The target is a putative pterin-4-alpha-carbinolamine dehydratase: MDLIHKTCKACEGGTPPLLEREVLEYMKELPEEWQVLDGKKLVKEFLFKDFLRAMAFVDMVADVAESEGHHPDIHIHYNKVQIELMTHAIGGLSENDFIVAAKIGQIQGGLMK

The starting nanobody, numbered sequentially like the target: QVQLVESGGGLVQPGGSLRLSCAASGFTISDYFLTWVRQAPGKGPEWIADIDKDGDTDRDDSTKGRFTISRDNAKNTLYLQMTSLKPEDTALYYCTALLLDEAELKLLESYRGPGTQVTVSS

Predicted complex (target, then binder):
């Protein structure tokens, strides 16, 4: 239930993606700005004061991804960073996507303006 | 060659104060974007404060002004002054240094220290 205290677990092939109802329950644990696209991707855009702070954020996201062994797609457009999370092995969303999203949310502090 | 080394952590009682240092060698910190980051066991990293090459600072609202970043370019050292410490401030604190080419939109260098432990407990 407390996503920031969980750690990612390897998803084996054959593990089913989270059901729509389960996704909705996990979404309650995240800030409202996270969105689910096509039932398969967890997406949020982060806006920064400048490129410097966007890249500092990206560097810290990379640390989270390496620590958890679960990596987002990261789209950088100057001072905007779009984070997309999906569990490719299962073709949809897993608890890992929500764990990483929650931990990324802890990064943002004053970096975002 | 290149090194960031944090110090000043330790065990402190709630309400206490600590000053963390991040000593740099092998590069000149005045050219870098510098940050303090903390990470508690099992949590993601949490940005605390930053200072850019012009000396402009930002800090995380969650510390509510209890933490202040500064640097001494002559000593090539970054600082974090921590006050009114709480148990939830218990974490490994580390510093980072980034060098960006803003014209080319490229990250040129990224360094980070091993961290210093801060434990706030009775």
């Amino acid at each position: 239930m407390d996503l920031i205290h969980k750690t990612c677990k390897a998803c084996e092939g054959g593990t089913p993606p989270l059901l729509e109802r389960e996704v909705l329950e996990y979404m309650k644990e995240l800030p409202e700005e996270w969105q689910v696209l096509d039932g398969k991707k967890l997406v949020k855009e982060f806006l920064f004061k400048d490129f410097l702070r966007a890249m500092a954020f990206v560097d810290m996201v990379a640390d989270v991804a390496e620590s958890e062994g679960h990596h987002p797609d990261i789209h950088i457009h100057y001072n905007k960073v779009q984070i997309e999370l999906m569990t490719h092995a299962i073709g949809g969303l897993s608890e890992n996507d929500f764990i990483v999203a929650a931990k990324i949310g802890q990064i943002q502090g004053g970096l975002m303006k | 060659q290149v090194q960031l080394v944090e110090s000043g952590g330790g065990l402190v009682q709630p309400g206490g104060s600590l000053r963390l240092s991040c000593a740099a060698s092998g590069f000149t910190i005045s050219d870098y974007f510098l940050t303090w980051v903390r990470q508690a066991p099992g949590k993601g990293p949490e940005w605390i404060a930053d200072i850019d090459k012009d000396g402009d600072t930002d800090r995380d609202d969650s510390t509510k002004g209890r933490f202040t970043i500064s640097r001494d370019n002559a000593k090539n050292t970054l600082y974090l002054q921590m006050t009114s410490l709480k148990p939830e401030d218990t974490a490994l604190y580390y510093c980072t240094a980034l060098l960006l080419d803003e014209a080319e939109l490229k990250l040129l260098e990224s360094y980070r220290g091993p961290g210093t432990q801060v434990t706030v407990s009775s």

Every structure and every effect on binding here is a computed prediction, not a measurement.

Before I order L98K/K106Q, does it hurt binding? No, it is predicted to be essentially neutral. The binder's K98 keeps the leucine's contact with target A56, reaches L52 and forms a salt bridge with D59. However, binder L105 loses its packing against target F51, and Q106 gives up a faint touch there. Gains and losses may cancel, and the start remains the working design.

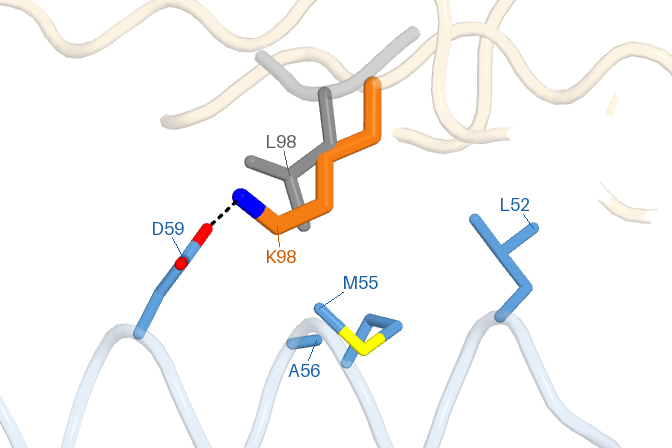
L98K beside target L52, M55, A56 and D59, with the old side chain gray, the new one orange and the target blue. The close-ups each come from a single predicted structure, whose polar contacts are dashed; the text follows the consensus of the predictions, so the two can differ.

Could D58E/S110Y weaken the interaction? Yes, the prediction is weaker binding. In the working design, D58 forms salt bridges with target K49 and R53, while S110 hydrogen bonds to target D59. The variant cannot be placed reliably on the target, so its contacts cannot tell us which mutation is responsible.

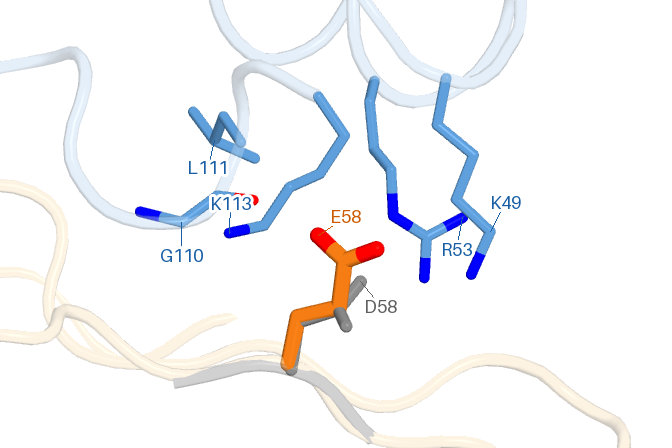
D58E near target K49, R53 and L111, with the variant laid onto the earlier pose.

Does F33I/L105I show enhanced affinity over the working design? No, predicted affinity is diminished. Binder F33 normally lies against target L52, R53 and A56, and binder L105 against the rings of F51 and Y78. Isoleucine is also hydrophobic, but it branches closer to the backbone and may fit less well. Without a dependable pose, that remains a guess.

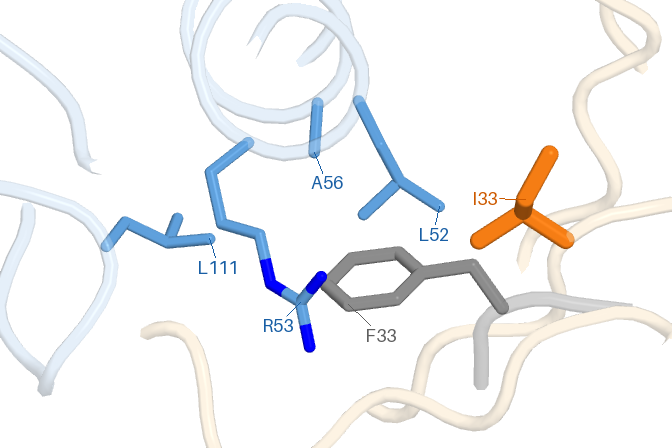
F33I with target L52, R53, A56 and L111.

Would ordering L98M/L105Y cost me any binding? No, the modelled effect is about neutral. The binder's M98 still touches target A56 and extends to M55, while Y105 meets target F51 and Y78 just as the leucine does. Both swaps preserve nonpolar packing, which may be why they are tolerated. Neither is carried forward.

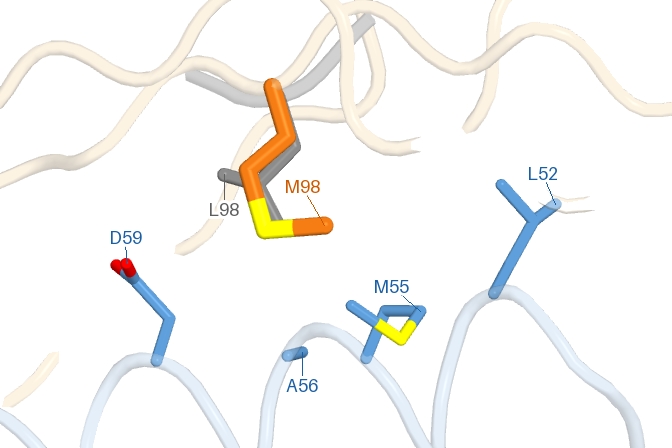
L98M among target L52, M55, A56 and D59.

Might L100Y/L107F loosen the interaction? Unlikely; it is expected to stay similar. Binder Y100 adds target F51 to the leucine's contacts with L52 and M55. Position 107 stays peripheral, grazing target D59 instead of M55, and binder W47 loses target G109. The larger rings bring no net benefit, so the working design stands.

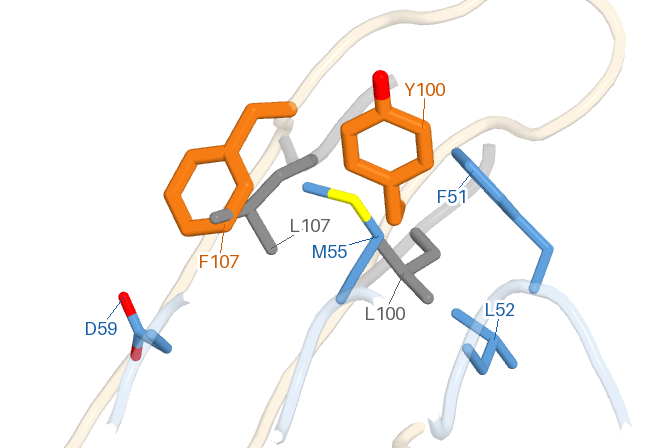
L100Y/L107F with target F51, L52, M55 and D59.

Is affinity enhanced in the D58W/T96K variant? Yes, predicted affinity rises, and this becomes the working design. Where T96 has no stable partner, K96 in CDR3 forms salt bridges with target D59 and D63, two acids about a helical turn apart. In CDR2, W58 trades the aspartate's salt bridges for packing against target G109 and G110.

Binder W47 also gains target R53, A56 and F57 while leaving L111, and binder D60 leaves G109. A long, positive side chain reaching two carboxylates is a plausible source of the gain, though the two mutations cannot be separated.

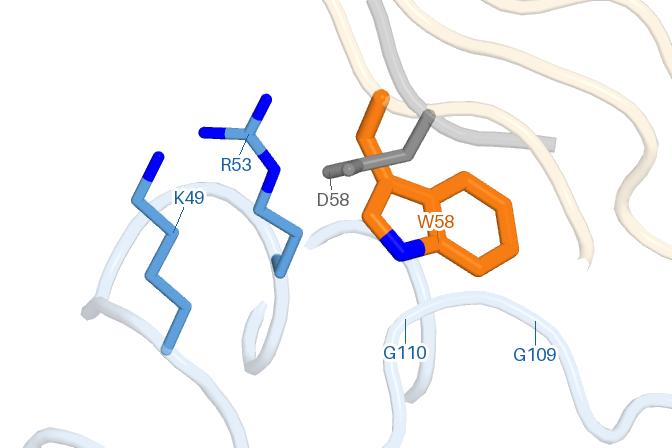
D58W near target K49, R53, G109 and G110.

Before F33D/L105Y goes on the order sheet, does it hurt binding? No, it computes as essentially neutral, and is not kept. Binder D33 holds on to target L52 but loses R53 and A56, while Y105 adds target H77 to F51 and Y78. Framework residues P45 and W47 gain backbone hydrogen bonds with target Q108, which may offset packing lost here and elsewhere.

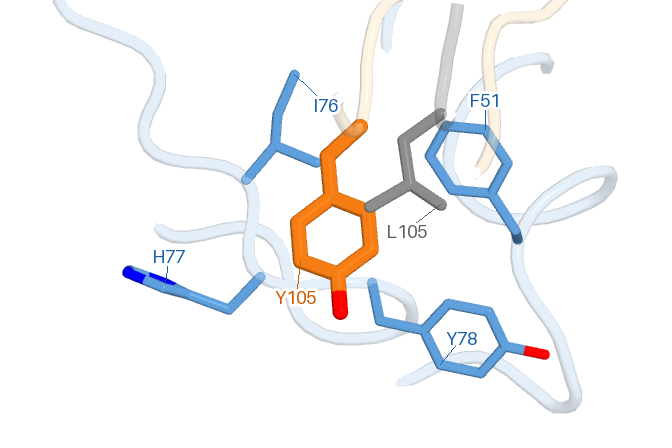
L105Y beside target F51, I76, H77 and Y78.

Could D50N/D101N weaken the hold on the target? Yes, it is predicted to. The binder's D50 forms a salt bridge with target R53, whereas uncharged N50 only brushes R53 and L111. Binder W47 slips off R53 too. Position 101 has no lasting contact in either form, making the lost charge pair the likelier cause.

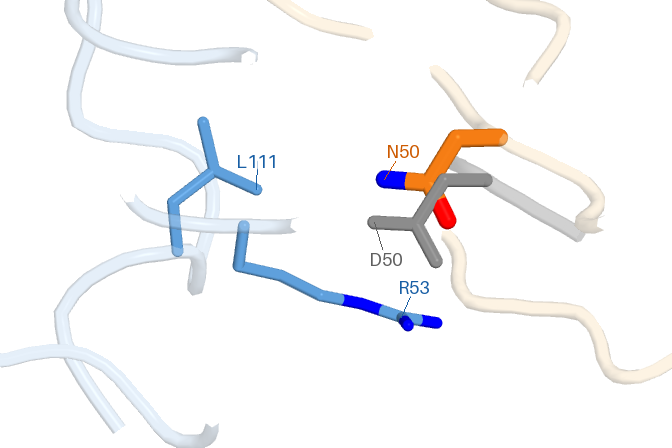
Binder mutation D50N with target R53 and L111.

Does D52K/L100R bind more tightly than the working design? No, its computed affinity is lower. Binder D52 only skims target L52; K52 packs there and pairs with the target's D50, but also brings positive charge close to R53. Binder R100 keeps target L52 and exchanges M55 for F51. Repulsion, or a charge on a hydrophobic patch, may outweigh the new salt bridge.

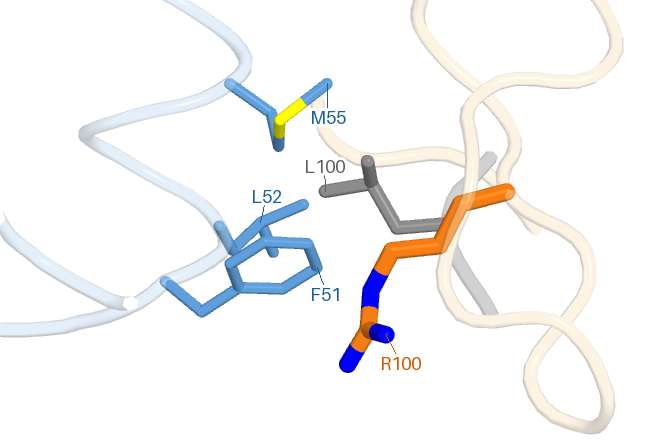
L100R against target F51, L52 and M55.

If I order K96T/L105G, does binding suffer? Yes, and the predicted loss is large. Returning to T96 removes the salt bridges to target D59 and D63. Glycine has no side chain to replace the leucine's packing on target F51 and Y78, leaving just a glancing contact with F51. Two apparent anchors go at once, so the share of each is unknown.

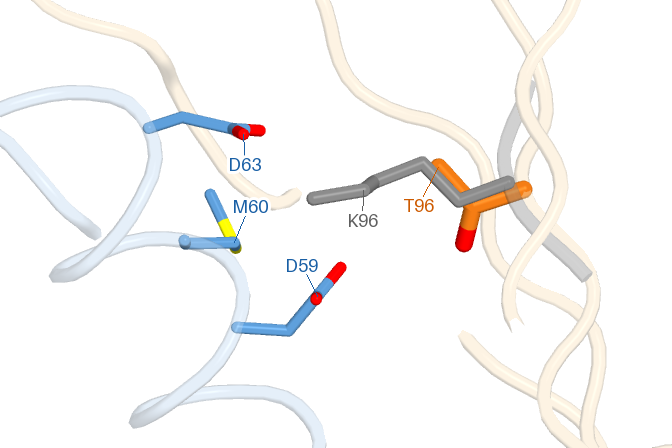
K96T opposite target D59, M60 and D63.

Might F33K/D50S weaken the interaction? Yes, weaker binding is expected. Binder K33 touches target L52 and hydrogen bonds to its backbone, but lacks the ring's contacts with R53 and A56. S50 loses the salt bridge to target R53, and new framework hydrogen bonds to target Q108 do not rescue the variant. As with D50N, losing the acid is a reasonable suspect.

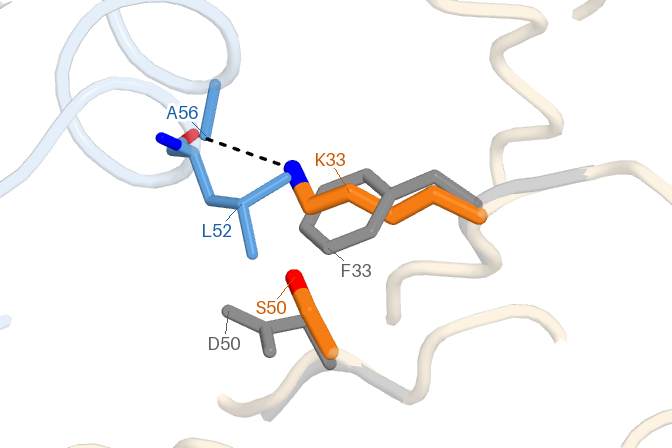
F33K/D50S near target L52 and A56, with the old binder laid onto the new pose.

Does K96H/L98E show enhanced affinity? No, predicted affinity is sharply diminished. No trustworthy pose emerges, so we can only reason from the old contacts. Histidine is mostly uncharged at neutral pH and probably a poor substitute for lysine beside target D59 and D63. E98 replaces a leucine resting on target A56 with an acid that D59 could repel.

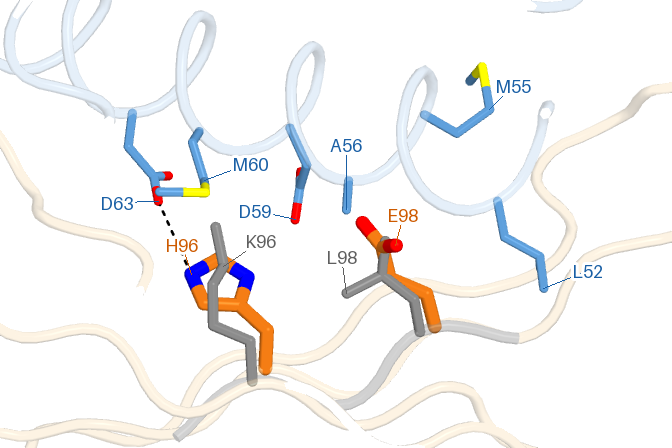
K96H/L98E with target A56, D59, M60 and D63.

Before I order L98R/K106Y, is there a cost to binding? Yes, binding suffers in the prediction. Binder R98 retains target A56 and adds packing and a salt bridge with D59, while position 106 merely grazes target F51 either way. These contacts do not explain the decline, a reminder that an extra salt bridge guarantees nothing.

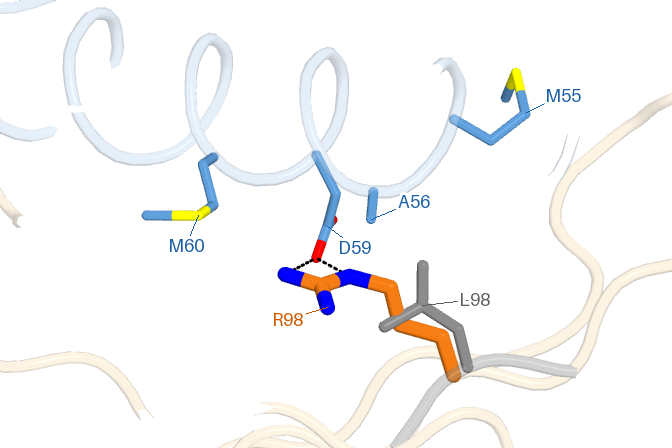
L98R beside target M55, A56, D59 and M60.

Could W58Y/E102K weaken the interaction? Unlikely; it is predicted to strengthen it, and both mutations join the working design. Binder position 58 moves from target G109 and G110 to R53, and K102 packs against target F51 where the glutamate has no consistent contact. Each pairs an aromatic ring with a positive side chain, often a favorable match.

The framework adjusts as well: P45 and W47 form backbone hydrogen bonds with target Q108, and E46 packs against it. Binder F33 releases target R53 and A56. The benefit could come from either mutation or from this wider rearrangement.

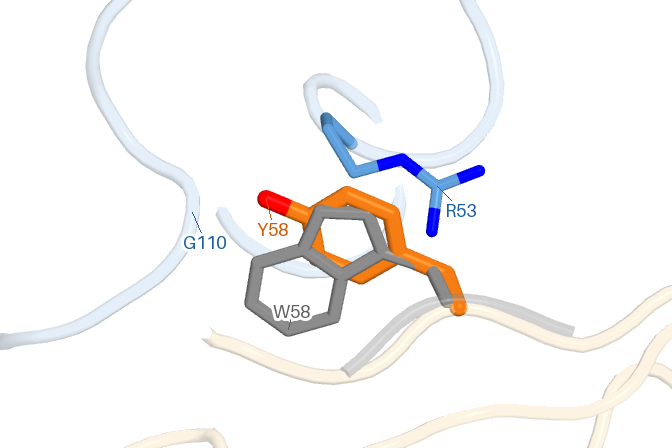
W58Y near target R53 and G110, with the old binder laid onto the new pose.

Is affinity higher with Y58R/S110R? Yes, modelled affinity is enhanced, and the pair is carried forward. Binder S110 offers a hydrogen bond to target D59, whereas R110 forms salt bridges with D59 and D63 and lies against A62. Binder K96 gains packing on D59 too. R58 still touches target R53, now with like charges close together, so fuller engagement of the acidic patch seems the likelier explanation.

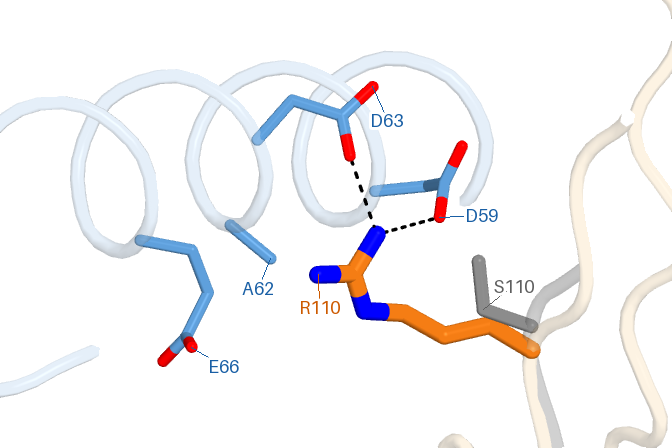
S110R with target D59, A62, D63 and E66.

Would putting R58W/L100F on the order sheet mean weaker binding? Yes, far weaker by prediction. Binder W58 leaves target R53 for G109 and G110, and F100 adds target L52 to M55. The pose shifts: binder F33 regains target R53 and A56, but the framework loses its packing and backbone hydrogen bonds with Q108. That shift may cost more than relieving the like charges repays.

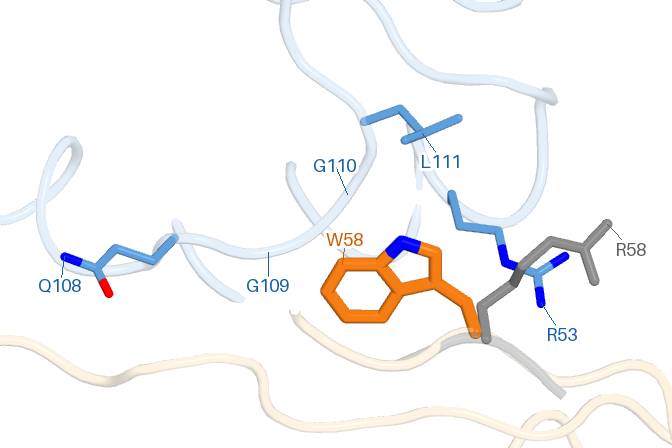
R58W near target R53, Q108, G109 and G110, with the old binder laid onto the new pose.

Might K106V/L107M loosen the interaction? Yes, it is expected to weaken greatly. Binder position 106 remains marginal, brushing target F51 instead of M55, while 107 moves its packing from target D59 to M55. Binder K96 also loses its packing on D59, and P45 its hydrogen bond to target Q108. The damage may therefore be partly indirect.

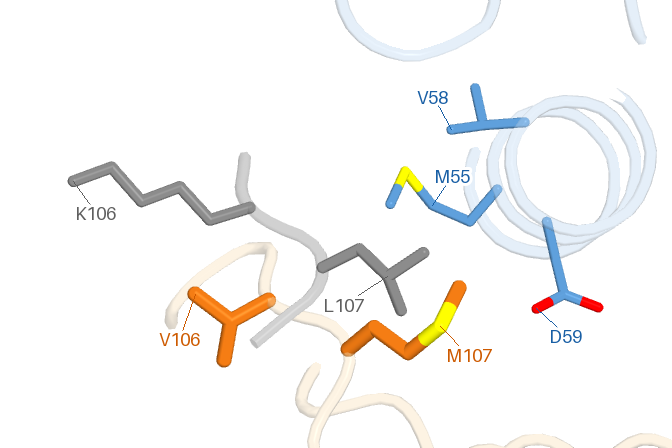
K106V/L107M beside target M55, V58 and D59.

Does D52R/L107Y show enhanced affinity over the working design? No, computed affinity is greatly diminished. Binder D52 lightly touches target L52 and binder L107 rests on target D59, but the variant has no reliable pose to compare. Repulsion from target R53 is conceivable, as with D52K, and so is a poor fit for the tyrosine.

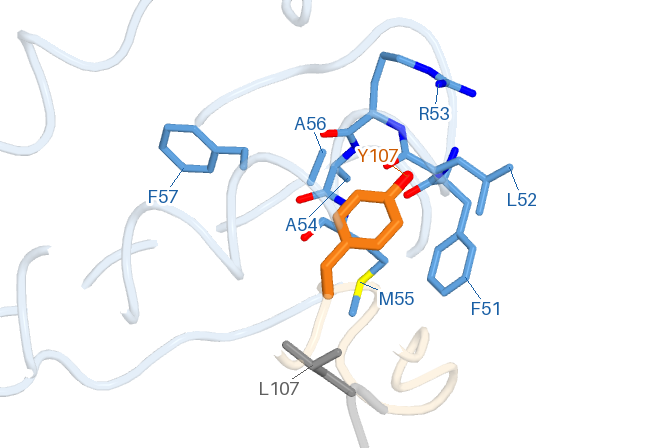
L107Y near target F51, L52, M55 and A56, with the variant laid onto the earlier pose.

The best design overall is the Y58R/S110R variant, which differs from the start by D58R/T96K/E102K/S110R and is predicted to bind far better: QVQLVESGGGLVQPGGSLRLSCAASGFTISDYFLTWVRQAPGKGPEWIADIDKDGDTRRDDSTKGRFTISRDNAKNTLYLQMTSLKPEDTALYYCKALLLDKAELKLLERYRGPGTQVTVSS

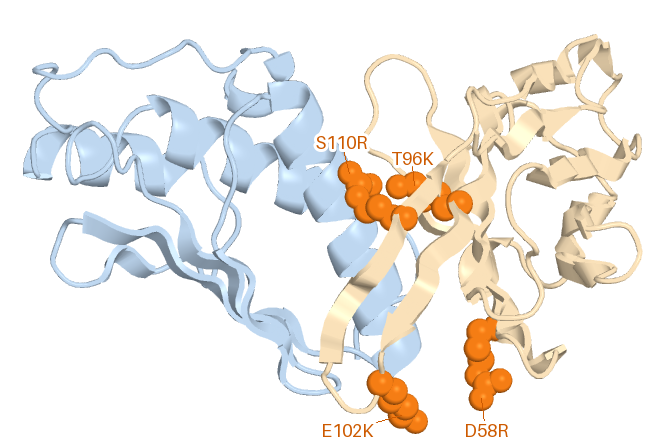
The whole final complex, with the target pale blue, the binder pale orange and side chains that differ from the start as orange spheres.

What does this target want from a binder? The predictions favor long, positive side chains at binder positions 96 and 110, where lysine and arginine both reach target D59 and D63. They also favor an acid at binder position 50, facing target R53. Since mutations always come in pairs here, these assignments are inferences.

Around those charges, the predictions favor nonpolar packing. Leucine or tyrosine at binder position 105 covers target F51 and Y78, with binder K102 also on F51. Binder leucines 98, 100 and 107 line the target helix at M55 and D59. In the framework, V37, P45 and W47 gather around target M60, and the latter two hydrogen bond to the backbone of Q108. Position 58 needs no acid, and accommodates tyrosine or arginine against target R53.

The predictions argue against removing the charge at binder positions 50 or 96, stripping 105 to glycine, or placing an acid at 98. Positive charge has to be well placed, since variants adding it at 33, 52 or 100 fare worse, as does one adding it at 98 alongside K96. Once the framework sits against target Q108, changes that pull it away are best avoided, even when they offer new contacts elsewhere.